# A design review of nanobodies against OsmC

The target is the osmotically inducible protein OsmC from the TACK group, possibly a single domain of it: MTKLHARAKLVENFRVDVDDQRAHAVALDWSLPDGMDMGPSALELCLMSFAGCYGSIFVLTAKKMRFPLKDLEVKVDAVKSEEAGTITEANVDILLDADAAKDRIQRAHKLTVKSCPVGVLFEKAGVKIRYNLRTVKE

The starting binder is a nanobody, numbered sequentially along its chain rather than by an antibody scheme: QVQLQESGGGLVQAGGSLRLSCAASGSIIDDRIVGWYRQAPGKQREFVAISDEVDTTYAGSVKGRFTISRDNAKNTVYLQMNSLEPEDTAVYYCNVFFSFRDYWGQGTQVTVSA

In silico complex, binder last:
């Protein structure tokens, strides 16, 4: 069992600094006009967490599968439902540069989705997730 | 909880063959990356073979001579080792990668005499 910690400390207005209680921090804010746009929103940080989770786990999976991964970019776009008051749909676009057969890349993707804790959390919350996987041409 | 037990090691003359087996507890090899690693005296543990169920990958030094396979129904991983050379002498470890963790067996000794 692993314990994780987070803290938010008010700076001013809607700006808060969040940290992991291990000396790593991110500034959050609201957009103009209500905030000063000095950092991502909490929902945006949530999407950043999903993109980072997928990306780091894909890197680990590729390493375990022993295929070269030259580059990786993960973009998450989400729809906030006014009715639900939160995100209800997410589109995950993965662009990668790897020297591996298509079937191996697809296998790494499936293993990554299965193992990504943030993605699993979104799935359990009922968010409809679509993954689009592409390779760059050489 | 997660237990891996290797068997099939032993003493063999160069050019000979051995088949290693790794019995796993429960059904932990289904839909997982499984593999074999080895460690010679005074060296770091090195990669030998993996299977991700789509494909297999081998270290260059063993390609064409070793074959990894798995029987998911028996929850067992195999390594067929042909054309053995003295340089293949090592303790061989079974590996399963699951939930961001590597699980290892206790190892089985393979000794190849000239």

Every structure and every effect on binding described here is predicted by computation, not measured.

## 1. D52E and F97Y

The first design lengthens an acidic side chain in CDR2 with D52E and adds a hydroxyl to a CDR3 ring with F97Y. The starting nanobody cannot be placed reliably on the target, so neither original residue has known contacts.

Predicted affinity stays about the same, and the starting sequence remains the best design so far. The new complex is just as uncertain, which leaves little to learn about either position.

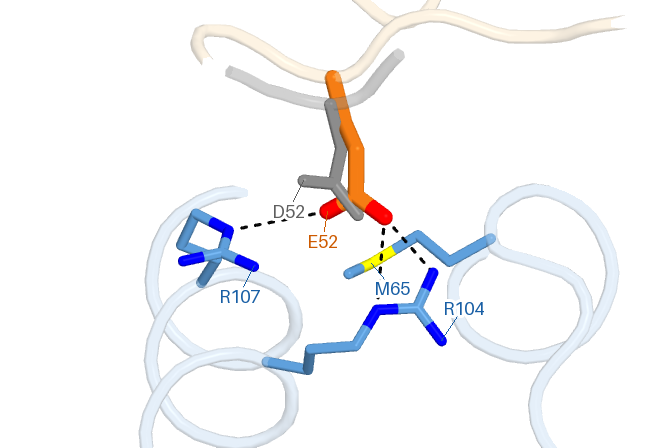
D52E near target M65, R104 and R107, with the old side chain in gray, the new one in orange and target residues in blue. Here and below, any dashes link polar atoms that lie close in one sampled model; only those that persist from model to model count as bonds in the text.

## 2. D30E and R32G

Both substitutions lie in CDR1, where D30E extends an acidic side chain and R32G removes a long, positive one. Again, no contacts can be assigned to the old residues.

Predicted affinity rises, and both substitutions are carried forward. The nanobody now has a credible position on the target: E30 forms a backbone hydrogen bond with target R107, and G32 grazes the same arginine. This site is rich in lysine and arginine, so removing R32 may relieve repulsion or crowding, although its effect cannot be separated from that of D30E.

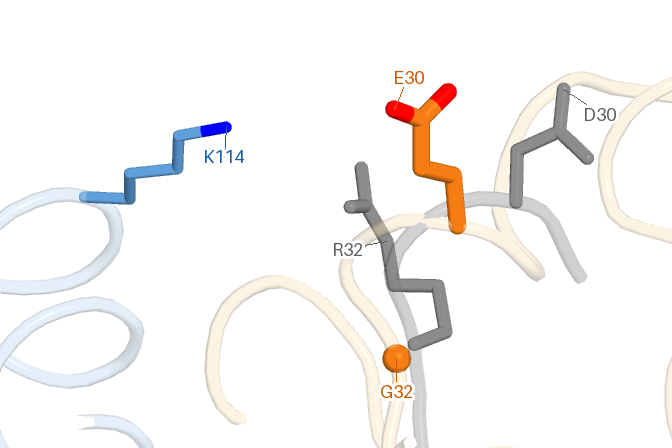
R32G and D30E, shown with target K114.

## 3. D31Y

In CDR1, D31 rests against target K114 and forms a salt bridge with it. D31Y replaces this small acid with a large, neutral ring.

Predicted affinity falls, and D31 stays. The complex can no longer be modelled with confidence. Tyrosine cannot pair its charge with the lysine, and its bulk may also fit poorly against the target helix.

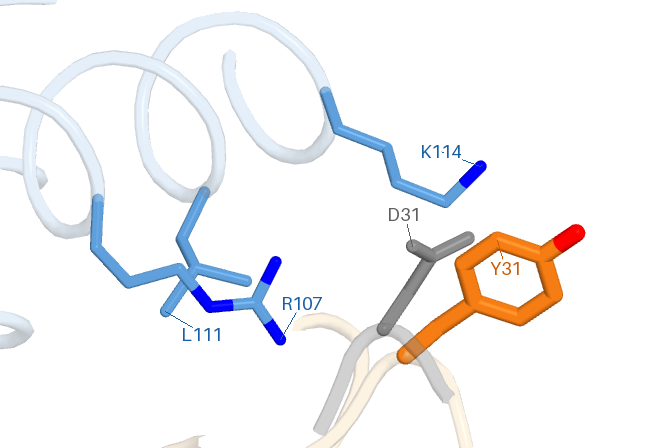
D31Y beside target R107, L111 and K114.

## 4. D52Q and F97Q

This design puts glutamine at two contact positions. In CDR2, D52 touches target M65, forms a salt bridge with R104 and makes a backbone hydrogen bond with R107. In CDR3, F97 lies against target L60 and K64.

The result is a large fall in predicted affinity, and neither substitution is kept. No dependable binding arrangement remains. Losing either the charge pair or the hydrophobic ring could be responsible, and this design cannot tell the two apart.

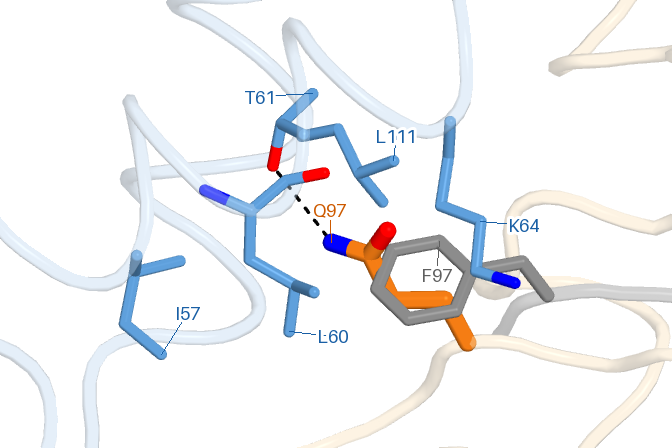
F97Q among target I57, L60, T61, K64 and L111.

## 5. E53Y and V54Y

Two neighboring CDR2 residues become tyrosine. E53 contacts target R107 and forms a salt bridge with it, while V54 nestles against target D103, R104 and R107.

Predicted affinity falls sharply, so the pair is discarded. The nanobody's position again becomes uncertain. Two large rings may be more than this loop can accommodate so close to the target helix, but neither is tested alone.

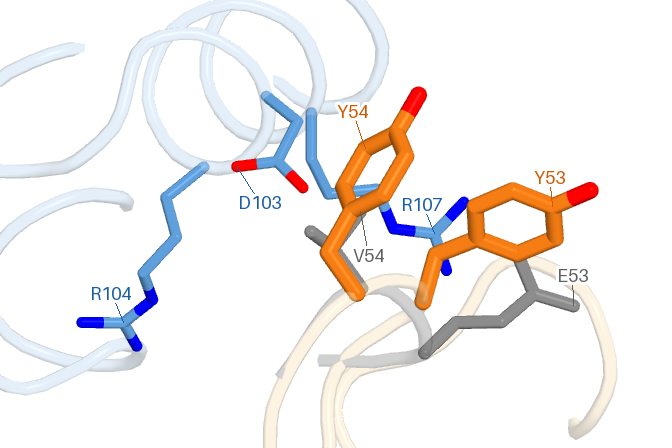
V54Y and E53Y next to target D103, R104 and R107.

## 6. T57V and S99L

Here two small polar residues become hydrophobic, through T57V in CDR2 and S99L in CDR3. The binder's T57 only brushes target M65 and R104, and its S99 has marginal contact with target S115.

With a rise in predicted affinity, this becomes the best design so far. V57 now sits against target R66, and L99 against target K114. Arginine and lysine carry their charges on long hydrocarbon stems, which offer a surface for nonpolar side chains. Either new contact, or both, could account for the gain.

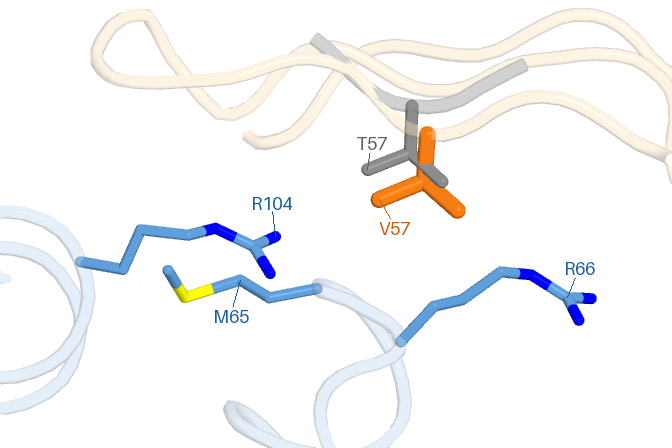
T57V near target M65, R66 and R104.

## 7. F97D

F97D places a short acid in CDR3, where the phenylalanine ring covers target L60 and K64.

Predicted affinity falls steeply, and F97 is retained. D97 still touches K64 and even forms a salt bridge with it, but the L60 contact is gone. An exposed charge pair competes with water and appears to be a poor substitute for covering hydrophobic surface here.

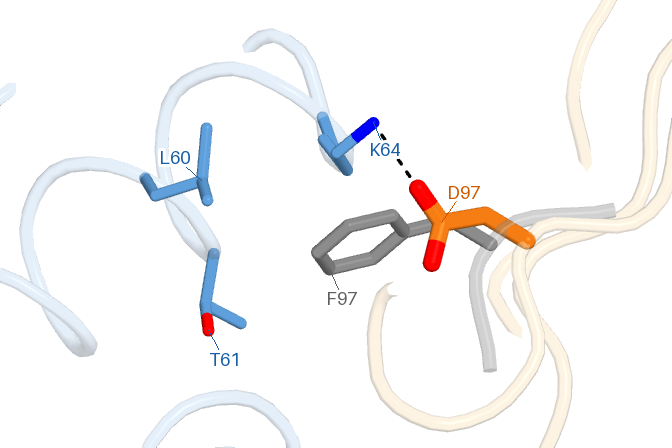
F97D facing target L60, T61 and K64.

## 8. E53G

E53G removes the side chain of a CDR2 glutamate that forms a salt bridge with target R107.

Predicted affinity rises, and G53 joins the best design so far. The salt bridge disappears, leaving only a glancing contact with R107, so the contacts do not explain the gain. Glycine may allow a more comfortable turn in the loop or leave room for the arginine, an idea consistent with the earlier design carrying tyrosine here.

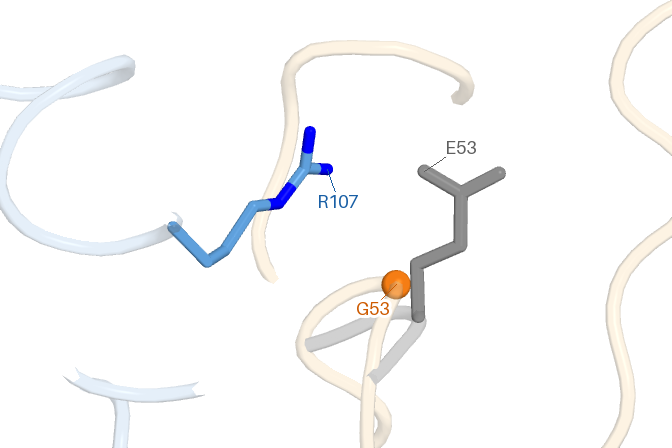
E53G alongside target R107.

## 9. F98L

F98L exchanges a CDR3 ring for a smaller, branched side chain. F98 has no consistent contact with the target.

The design shows a fall in predicted affinity and is set aside. L98 does not engage the target either, so direct contacts offer no explanation. An indirect effect on the shape of CDR3 is possible, and such an effect could depend on the neighboring residues.

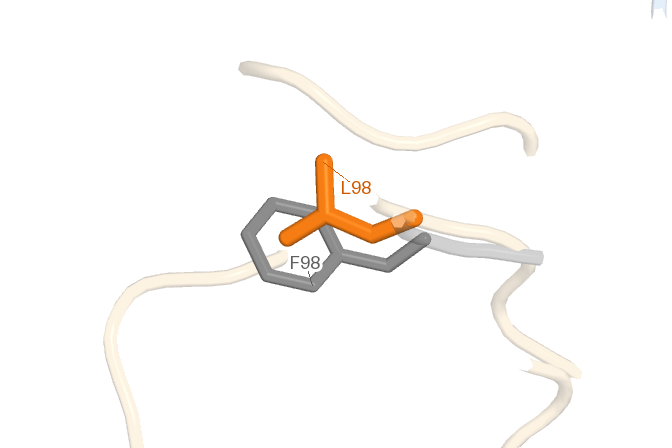
F98L, with no target residue close enough to be drawn.

## 10. F97I

F97I keeps this CDR3 position hydrophobic but replaces the ring that contacts target L60 and K64 with a shorter, branched group.

Predicted affinity falls by a wide margin, and phenylalanine stays. I97 touches K64 but, like aspartate, misses L60. Hydrophobicity alone therefore seems insufficient, and the position probably needs the reach and flat face of the ring to span both target residues.

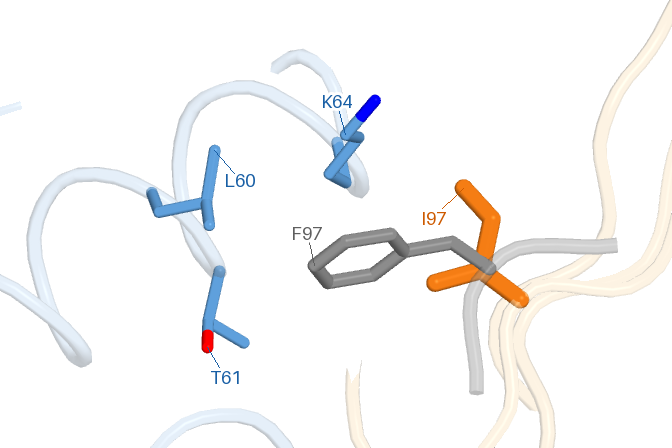
F97I opposite target L60, T61 and K64.

## 11. F100L

Further along CDR3, F100 lies against target I57 and L60. F100L makes this side chain smaller and aliphatic.

This time predicted affinity rises, and the substitution is carried forward. L100 keeps the contact with target I57 and trades L60 for S115. Leucine may fit the space between I57 and S115 better than the ring does, while the binder's F97 is available to cover L60.

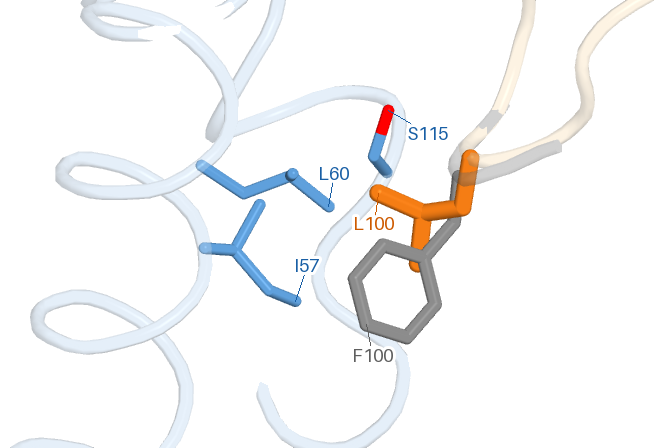
F100L amid target I57, L60 and S115.

## 12. D52N

D52N removes a CDR2 charge with almost no change in shape. D52 has a contact with target M65, a salt bridge with R104 and a backbone hydrogen bond with R107.

Predicted affinity falls, so the best design so far keeps D52. N52 preserves the M65 contact and the hydrogen bond, and loses only the salt bridge. This is good evidence that the negative charge matters, and it suggests that D52Q may have contributed to the earlier loss.

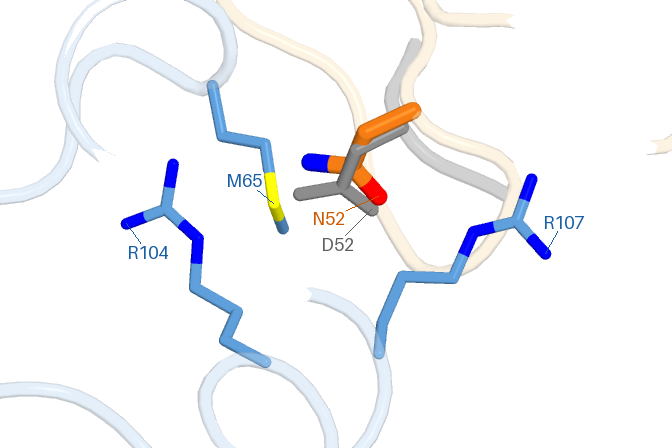
D52N with target M65, R104 and R107.

## 13. V54D and L100I

V54D introduces an acid where the CDR2 valine contacts target D103, R104 and R107. L100I moves the branch point of the CDR3 leucine that touches target I57 and S115.

A large fall in predicted affinity rules out the pair. D54 makes no lasting contact despite the nearby arginines, perhaps because target D103 repels it. I100 touches target I57 and L60 but not S115, and a salt bridge between binder D31 and target K110 is also lost. The damage cannot be assigned to one substitution.

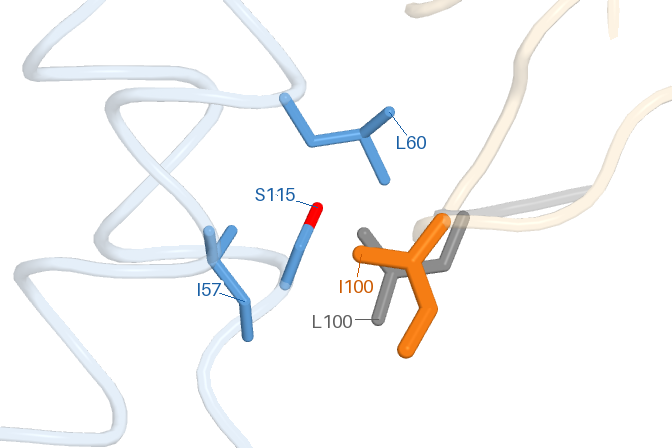
L100I near target I57, L60 and S115.

## 14. V57I and D102S

V57I adds a carbon to the CDR2 residue resting on target R66. D102S removes the CDR3 acid that forms a salt bridge with target K64.

Predicted affinity falls, and neither change is adopted. The binder's I57 still contacts R66, whereas S102 scarcely reaches K64. The missing salt bridge is the more visible explanation, though a poorer fit for isoleucine cannot be excluded.

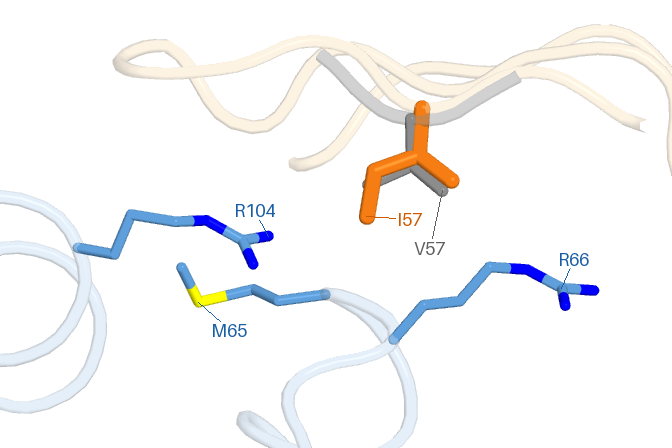
V57I beside target M65, R66 and R104.

## 15. G53S and V57D

Both substitutions are in CDR2. G53S adds a small polar side chain where glycine skims target R107, and V57D puts an acid in place of the valine against target R66.

Predicted affinity falls markedly, leaving G53 and V57 in place. S53 has only faint contact with R107, and D57 hardly touches R66, forming no salt bridge. Binder D31 also loses its salt bridge with target K110. Weaker nonpolar contact at position 57 and a less flexible loop at 53 are both plausible causes.

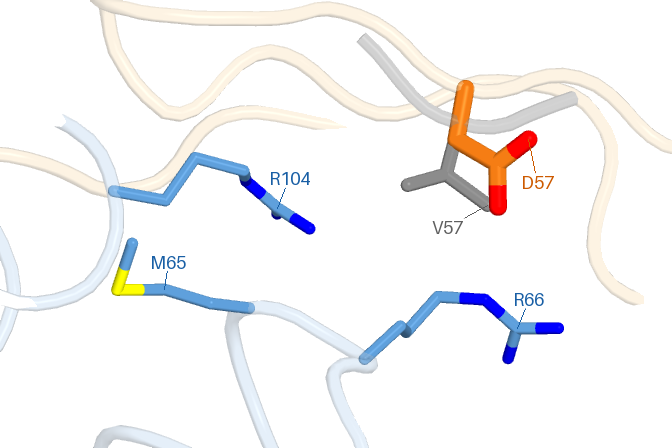
V57D next to target M65, R66 and R104.

## 16. I28S, D55A, F98L and L99M

This design changes all three loops. I28 in CDR1 and F98 in CDR3 have no persistent target contacts. D55 in CDR2 touches target R104 and forms a salt bridge with it, and L99 in CDR3 leans on target K114.

Predicted affinity rises, and all four substitutions are kept. M99 reaches both K114 and S115, A55 stays against R104 without the salt bridge, and S28 and L98 remain out of contact. The salt bridge between binder D31 and target K110 is lost here too, so it appears dispensable.

Methionine's longer, flexible side chain may help, but no substitution can be credited individually. Because F98L lowers predicted affinity on its own in design 9, it may be outweighed here or better tolerated beside M99.

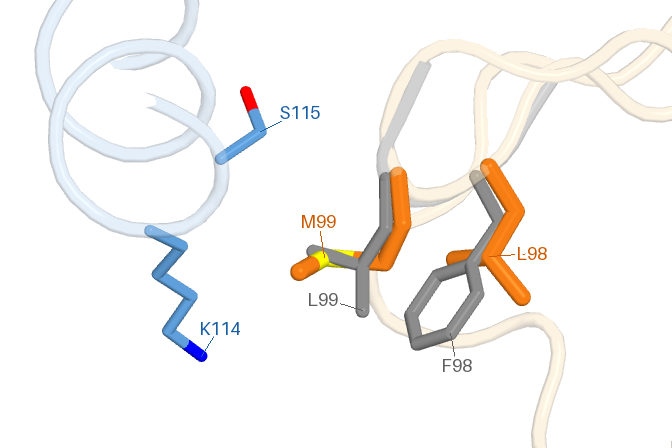
L99M and F98L, shown with target K114 and S115.

## The best design and what the target favors

Design 16 is the best overall, with far higher predicted affinity than the starting nanobody and a confidently modelled interface. It carries I28S, D30E, R32G, E53G, D55A, T57V, F98L, S99M and F100L.

Its sequence is: QVQLQESGGGLVQAGGSLRLSCAASGSSIEDGIVGWYRQAPGKQREFVAISDGVATVYAGSVKGRFTISRDNAKNTVYLQMNSLEPEDTAVYYCNVFLMLRDYWGQGTQVTVSA

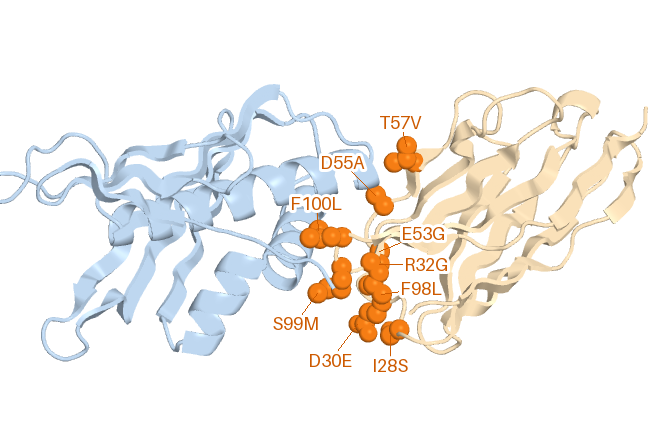
The whole final complex, with the target in pale blue, the binder in pale orange and side chains that differ from the start as orange spheres.

The site is mostly helical, with hydrophobic residues set among lysines and arginines. Over its nonpolar surface, the predictions favor side chains of particular shapes. The clearest cases are binder F97, whose ring spans target L60 and K64, and binder L100, which meets target I57 and S115.

With less direct support, they favor valine at binder 54 against target D103, R104 and R107, valine at 57 against R66, and methionine at 99 against K114 and S115. Binder I33 contacts target K64, M65 and L111, I50 contacts M65, and framework F47 contacts R66, but these three positions are untested.

The predictions also favor a few well-placed acids. Binder D52 pairing with target R104 has the strongest support, followed by D31 with K114 and, less certainly, D102 with K64. Binder E30 and D52 both make backbone hydrogen bonds with target R107. Glycine is preferred at binder 53 and accompanies a gain at 32. Framework R70 sits near the like-charged target R107, a possible liability that remains unexplored.

The predictions disfavor tyrosine at binder 31, paired tyrosines at 53 and 54, removing the charge at 52, and giving up the ring at 97. They also argue against adding acids simply because the site is positive: every design with aspartate in place of a hydrophobic residue at 54, 57 or 97 has much lower predicted affinity, while the salt bridges at 53 and 55 can be spared.